Student: The target is a DUF2255 family protein from Lactobacillaceae: MWTQEELDAIDQEDSLFISIPNAEGKMHKPTYIWGVSSNGSFYARGASGVTSKWYQAALVAKKAHIVIGSVEKDVILEFPTDIKTKINVDKAFRQKYNSYLDLMTSEAVSAATVKMIPIN

The starting nanobody, numbered sequentially like the target, is: EVQLLESGGGLVQPGGSLRLSCAASGFSVELSAMSWVRQAPGKGPEWVSGIPDSDSPGYYADSVKGRFTISRDNSKNTLYLQMNSLRAEDTAVYYCARENARRTSDPYAYRGQGTLVTVSS

Folding the sequences together gives this model.
Amino acid sequence: MWTQEELDAIDQEDSLFISIPNAEGKMHKPTYIWGVSSNGSFYARGASGVTSKWYQAALVAKKAHIVIGSVEKDVILEFPTDIKTKINVDKAFRQKYNSYLDLMTSEAVSAATVKMIPIN
Amino acid sequence: EVQLLESGGGLVQPGGSLRLSCAASGFSVELSAMSWVRQAPGKGPEWVSGIPDSDSPGYYADSVKGRFTISRDNSKNTLYLQMNSLRAEDTAVYYCARENARRTSDPYAYRGQGTLVTVSS
């Protein structure tokens, strides 16, 4: 469960990084991603949508390590496709960012929405 | 310390080409939202092209789409802008920027001194 301090960091930081393990458990190098909080949860999208290398790796591993400023956390990954989540995450992107909004809320990019669930 | 150094500008005739370079230090180009921004005389800054995350292709303003190509060399920590089919209206100082994509007062706070591109017949 995300703390309010962590959720505030997610919303305040423009430097969010994800590392995803391969089948042998080896972590790939950190990847800069875009992320927002919405309804107490953390969501990310890649600008290349479902063709993003990190997104494709995430689909396989279903877990990752994230860095948000000074906060580091291991997470489990879910891949929501419901319209309510899309609408709420789109709104959170528009509230946090002022660049690439049409791209990041597009149908193609929103199809690659990833929910981050903290592991202790 | 974050530093950006643009180079490769100059005087070129319409239809010509230039390749701009941006050497970065103090941060990783691969792990940042990077952009090229230009400022023509008497005008405000205009976003030209950018790479929004580590896995994305380049994105372009409509005015340069098909003529300009953004790229990076992560081993040299350097961002490039290949400019082809140059027009007089491309005349500007070109800045490389580490973009702060968040809603803040200055999304281009980390930028270099710029490099002048003059397109004139």

All structures and binding effects discussed here are predicted rather than measured. What does R102→W do in the binder's CDR3?

Tutor: It is predicted to be damaging. R102 hydrogen-bonds to the backbone of target D11 and Q12 and lies against Q12, E13, D14 and K96. With tryptophan, the binder cannot be placed reliably, so its new contacts are unknown. A broad, rigid ring may not fit where the flexible arginine does.

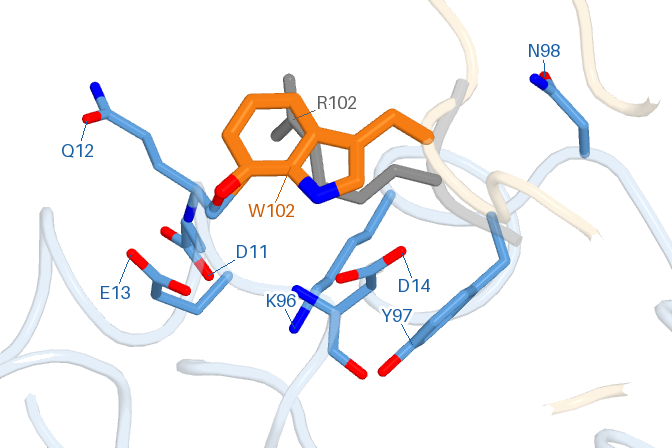
R102→W near target D11, Q12, E13, D14 and K96, with the old side chain gray, the new one orange and target residues blue. These views use one predicted model apiece and draw its polar contacts as dashes; the description keeps to bonds found in a majority of the models.

Student: What about N100→G, also in CDR3?

Tutor: The predicted effect is neutral, so the start is kept. Binder N100 only grazes target D14 and N98, and glycine still grazes D14. Nearby binder residues gain contacts with target Y100, while contacts with Y32, W34 and E13 are lost, perhaps an even trade.

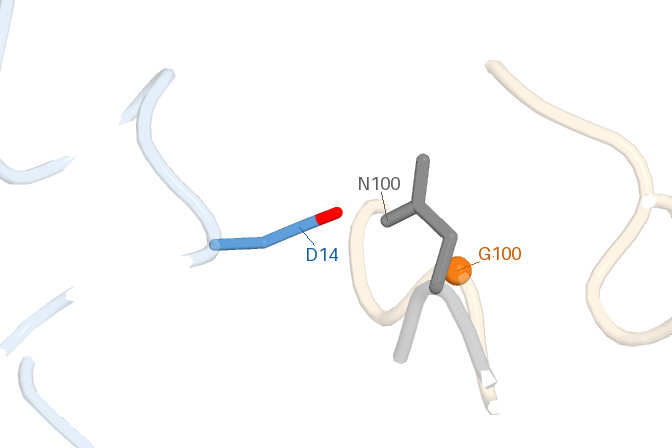
N100→G beside target D14.

Student: And D55→L in CDR2?

Tutor: It comes out behind in the prediction. D55 hydrogen-bonds to the backbone of target K53 and W54, and its own backbone bonds to S48. No dependable complex emerges with leucine, whose side chain is similar in size but cannot accept hydrogen bonds.

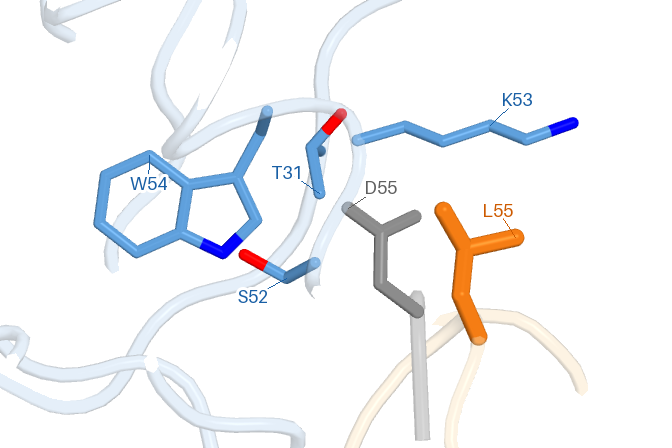
D55→L near target T31, S52, K53 and W54.

Student: How does G50→T in CDR2 fare?

Tutor: The predicted effect is strongly negative. G50 makes only glancing contact with target Y100, and the threonine design has no trustworthy placement. Glycine's lack of a side chain may leave room that the target's ring needs.

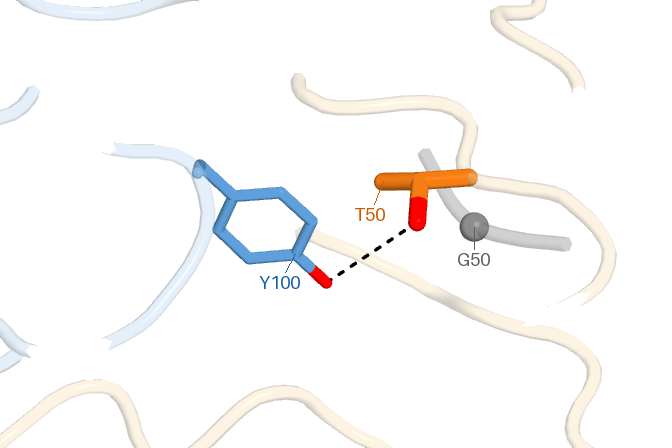
G50→T beside target Y100.

Student: And G50→V?

Tutor: This also falls far behind in the prediction, with no reliable complex to inspect. Valine has roughly threonine's shape without the hydroxyl, which suggests that the trouble near target Y100 is bulk rather than polarity.

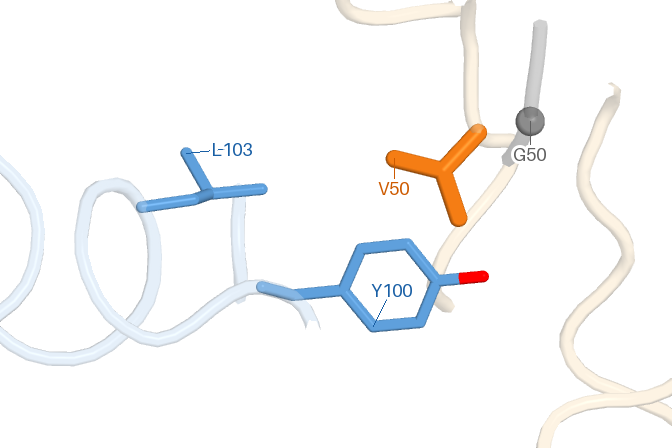
G50→V near target Y100 and L103.

Student: What happens with D55→V?

Tutor: It is predicted to be severely damaging, and the binding geometry is unresolved. Like leucine, valine cannot reproduce aspartate's bonds to the backbone of target K53 and W54. Branching close to its own backbone might also strain the loop.

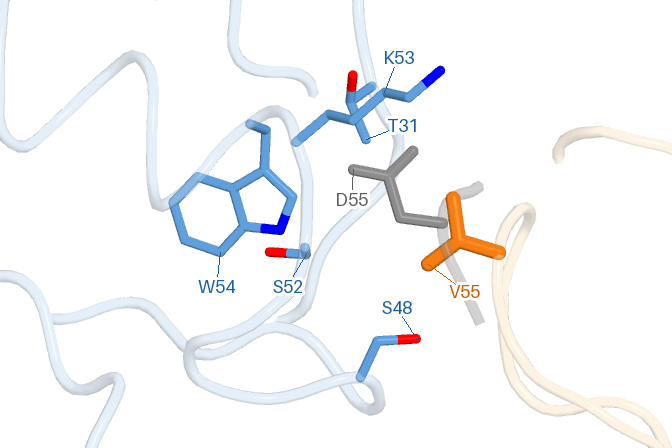
D55→V near target S48, S52, K53 and W54.

Student: What about P52→L in CDR2?

Tutor: The predicted effect is negative. P52 nestles against target W34, A47 and Y100, with a backbone hydrogen bond to W34. The leucine design cannot be positioned with confidence. Proline's compact ring probably both fits this aromatic patch and holds the loop in shape.

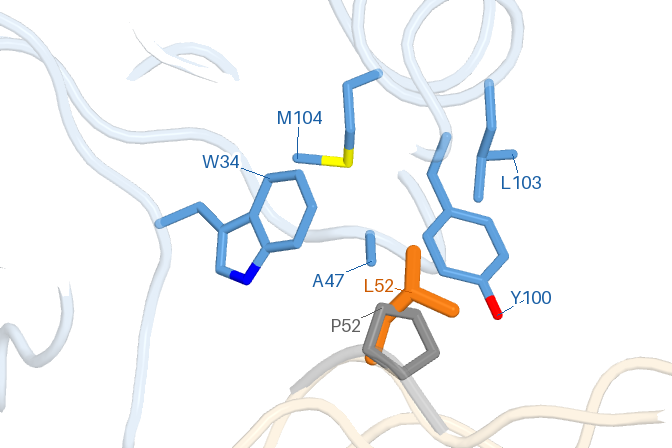
P52→L among target W34, A47, Y100 and L103.

Student: And L31→I + P52→M + S56→M, across CDR1 and CDR2?

Tutor: Together they come out behind in the prediction, leaving the start as the best design so far. Originally, L31 rests on target F17 and T31, P52 meets the aromatic patch, and S56 skims A47 and S48. The new contacts are uncertain. Losing proline again may matter, but no single mutation can be blamed.

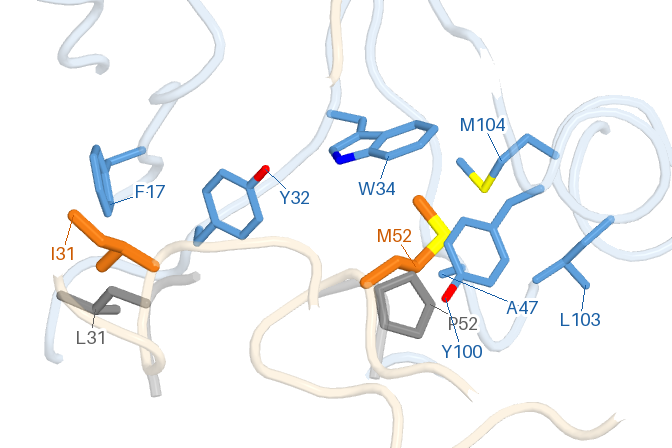
P52→M and L31→I near target F17, Y32, W34, A47 and Y100.

Student: What does R102→L do?

Tutor: It is predicted to be advantageous and gives the new best design so far. Leucine gives up arginine's bonds to target D11 and Q12 but stays against E13, D14 and K96, and its backbone gains a hydrogen bond to N98. Elsewhere, binder A33 loosens from target Y32, and binder E99 loses its bond to target S99. Despite the acidic neighbours, a positive charge seems unnecessary. A medium-sized nonpolar side chain may cover their carbon portions without tryptophan's bulk.

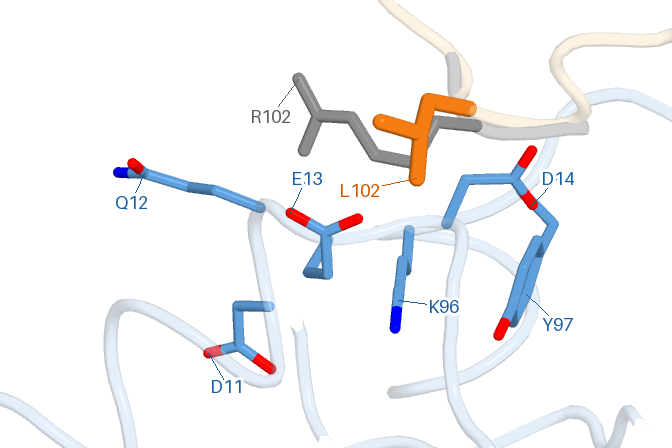
R102→L near target Q12, E13, D14, K96 and Y97.

Student: With L102 in place, what about N100→K?

Tutor: It is predicted to be tolerated, with no clear gain, and is not carried forward. Lysine only brushes target D14 and N98, as asparagine does. Neighbouring binder residues gain contacts with target D14, Y97 and S99, but these do not translate into an advantage. As with glycine, this side chain appears to matter little.

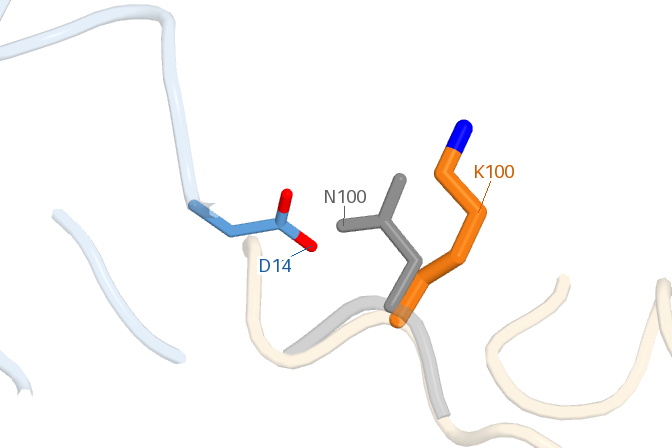
N100→K beside target D14.

Student: How about S32→G + A33→V + R103→K, in CDR1 and CDR3?

Tutor: This design comes out ahead in the prediction, and all three mutations are kept. Binder position 32 stays at the fringe of target Y32. V33 settles against both Y32 and W34, whereas alanine hardly reaches Y32. K103 preserves arginine's backbone pairing with target K96 and its contacts with Y97 and N98, adding contact with Q95 and a hydrogen bond to the backbone of R94. Binder D53 also gains packing against target A47. Fuller coverage of the aromatic rings and the extra bond could both help, but their shares cannot be separated.

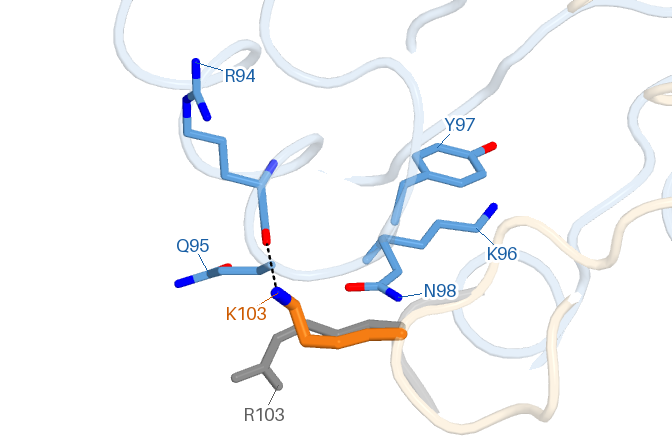
R103→K alongside target R94, Q95, K96, Y97 and N98.

Student: What does L31→I alone do to that design?

Tutor: Its predicted effect is negative. L31 now spans target F17, T31 and Y32, while isoleucine reaches only F17. The binder's CDR2 also loses contact with target W34 and hydrogen bonds to Y32 and W54. These side chains are equal in size and both nonpolar, so the position of the branch is the likely cause.

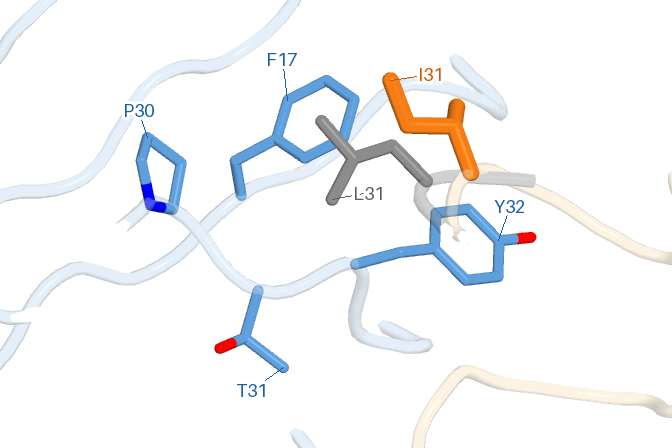
L31→I near target F17, P30, T31 and Y32.

Student: And E99→D in CDR3?

Tutor: It comes out behind in the prediction. In the best design so far, E99 hydrogen-bonds to target S99, whereas aspartate merely skims D14, S99 and Y100. Binder S56 gains a bond to target S48, but contacts with T31, Y32 and W34 are lost. Aspartate keeps the charge yet is one carbon shorter, apparently too short to reach.

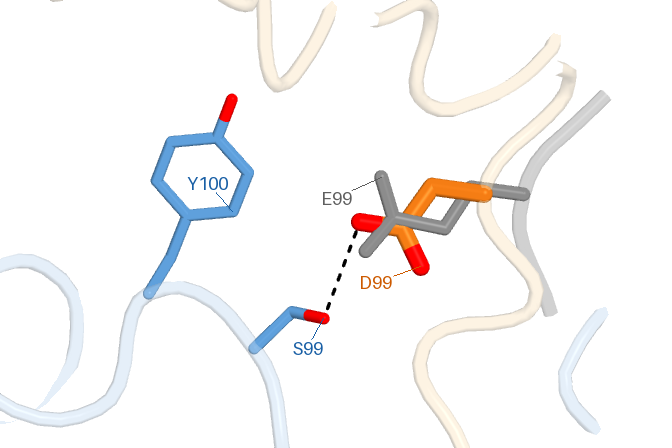
E99→D beside target S99 and Y100.

Student: What about R98→Q + L102→W + K103→S, all in CDR3?

Tutor: The combination is predicted to be highly damaging. Beforehand, R98 hydrogen-bonds to target S15, L102 lies against E13, D14, K96 and Y97, and K103 runs along target residues 94 to 98. Afterwards there is no credible arrangement to examine. Two positive charges disappear and the bulky tryptophan appears at 102, and any of these changes could contribute.

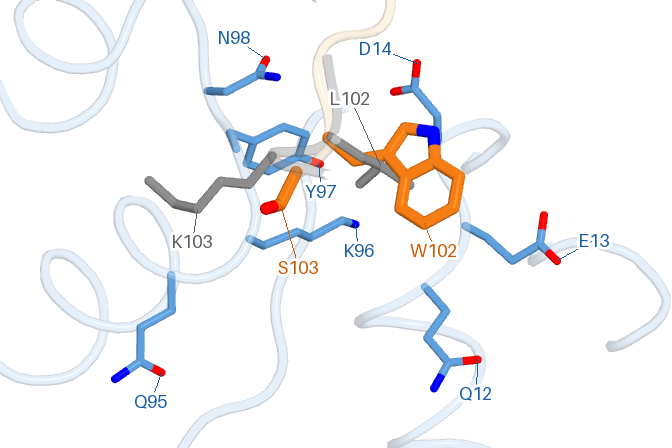
L102→W and K103→S near target E13, D14, Q95, K96, Y97 and N98.

Student: And D53→S in CDR2?

Tutor: The predicted effect is positive, and the mutation is kept. D53 lies against target Y32, W34 and A47 and bonds to the A47 backbone, while serine only lightly meets A47 and S48. Neighbouring binder residues lose hydrogen bonds to target Y32 and W54, but binder D55 and S56 each gain one to target S48. A smaller, uncharged residue may let the loop settle differently or ease repulsion with D55, though the contacts alone do not explain the gain.

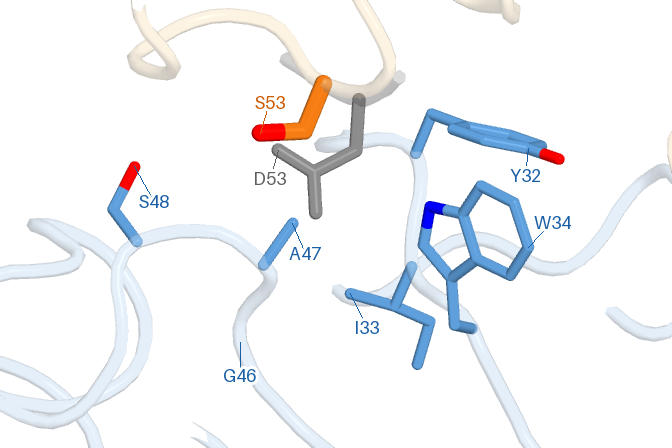
D53→S near target Y32, W34, A47 and S48.

Student: Which design is best overall?

Tutor: The one carrying S32→G + A33→V + D53→S + R102→L + R103→K. It comes out far ahead of the start in the prediction, with a confidently modelled interface: EVQLLESGGGLVQPGGSLRLSCAASGFSVELGVMSWVRQAPGKGPEWVSGIPSSDSPGYYADSVKGRFTISRDNSKNTLYLQMNSLRAEDTAVYYCARENALKTSDPYAYRGQGTLVTVSS

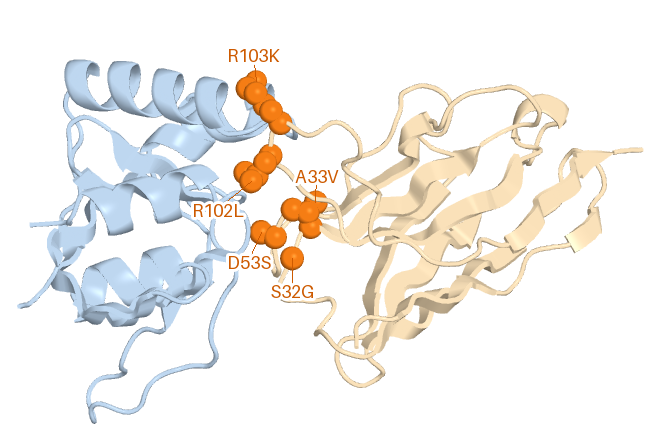
The whole final complex, with the target pale blue, the binder pale orange and side chains that differ from the start as orange spheres.

Student: So what does this target want from a binder?

Tutor: The predictions favor closely fitted nonpolar side chains on its aromatic residues: binder L31 on target F17, V33 on Y32 and W34, P52 on W34 and Y100, Y59 on Y100, and A101 on W34 and Y97. Position 102 does better with leucine than with arginine or tryptophan.

Around these, the favored design places polar groups. Binder E30 forms a salt bridge with target K29, D55 bonds to S48 and the K53 backbone, R98 to S15, E99 to S99, and K103 to the backbone of R94 and Y97. Among these, single mutations support only D55 and E99. Serine is preferred to aspartate at binder position 53, while position 100 is permissive.

The predictions argue against adding bulk at binder G50, replacing P52, making D55 hydrophobic, shortening E99, shifting the branch of L31 or putting a large ring at 102.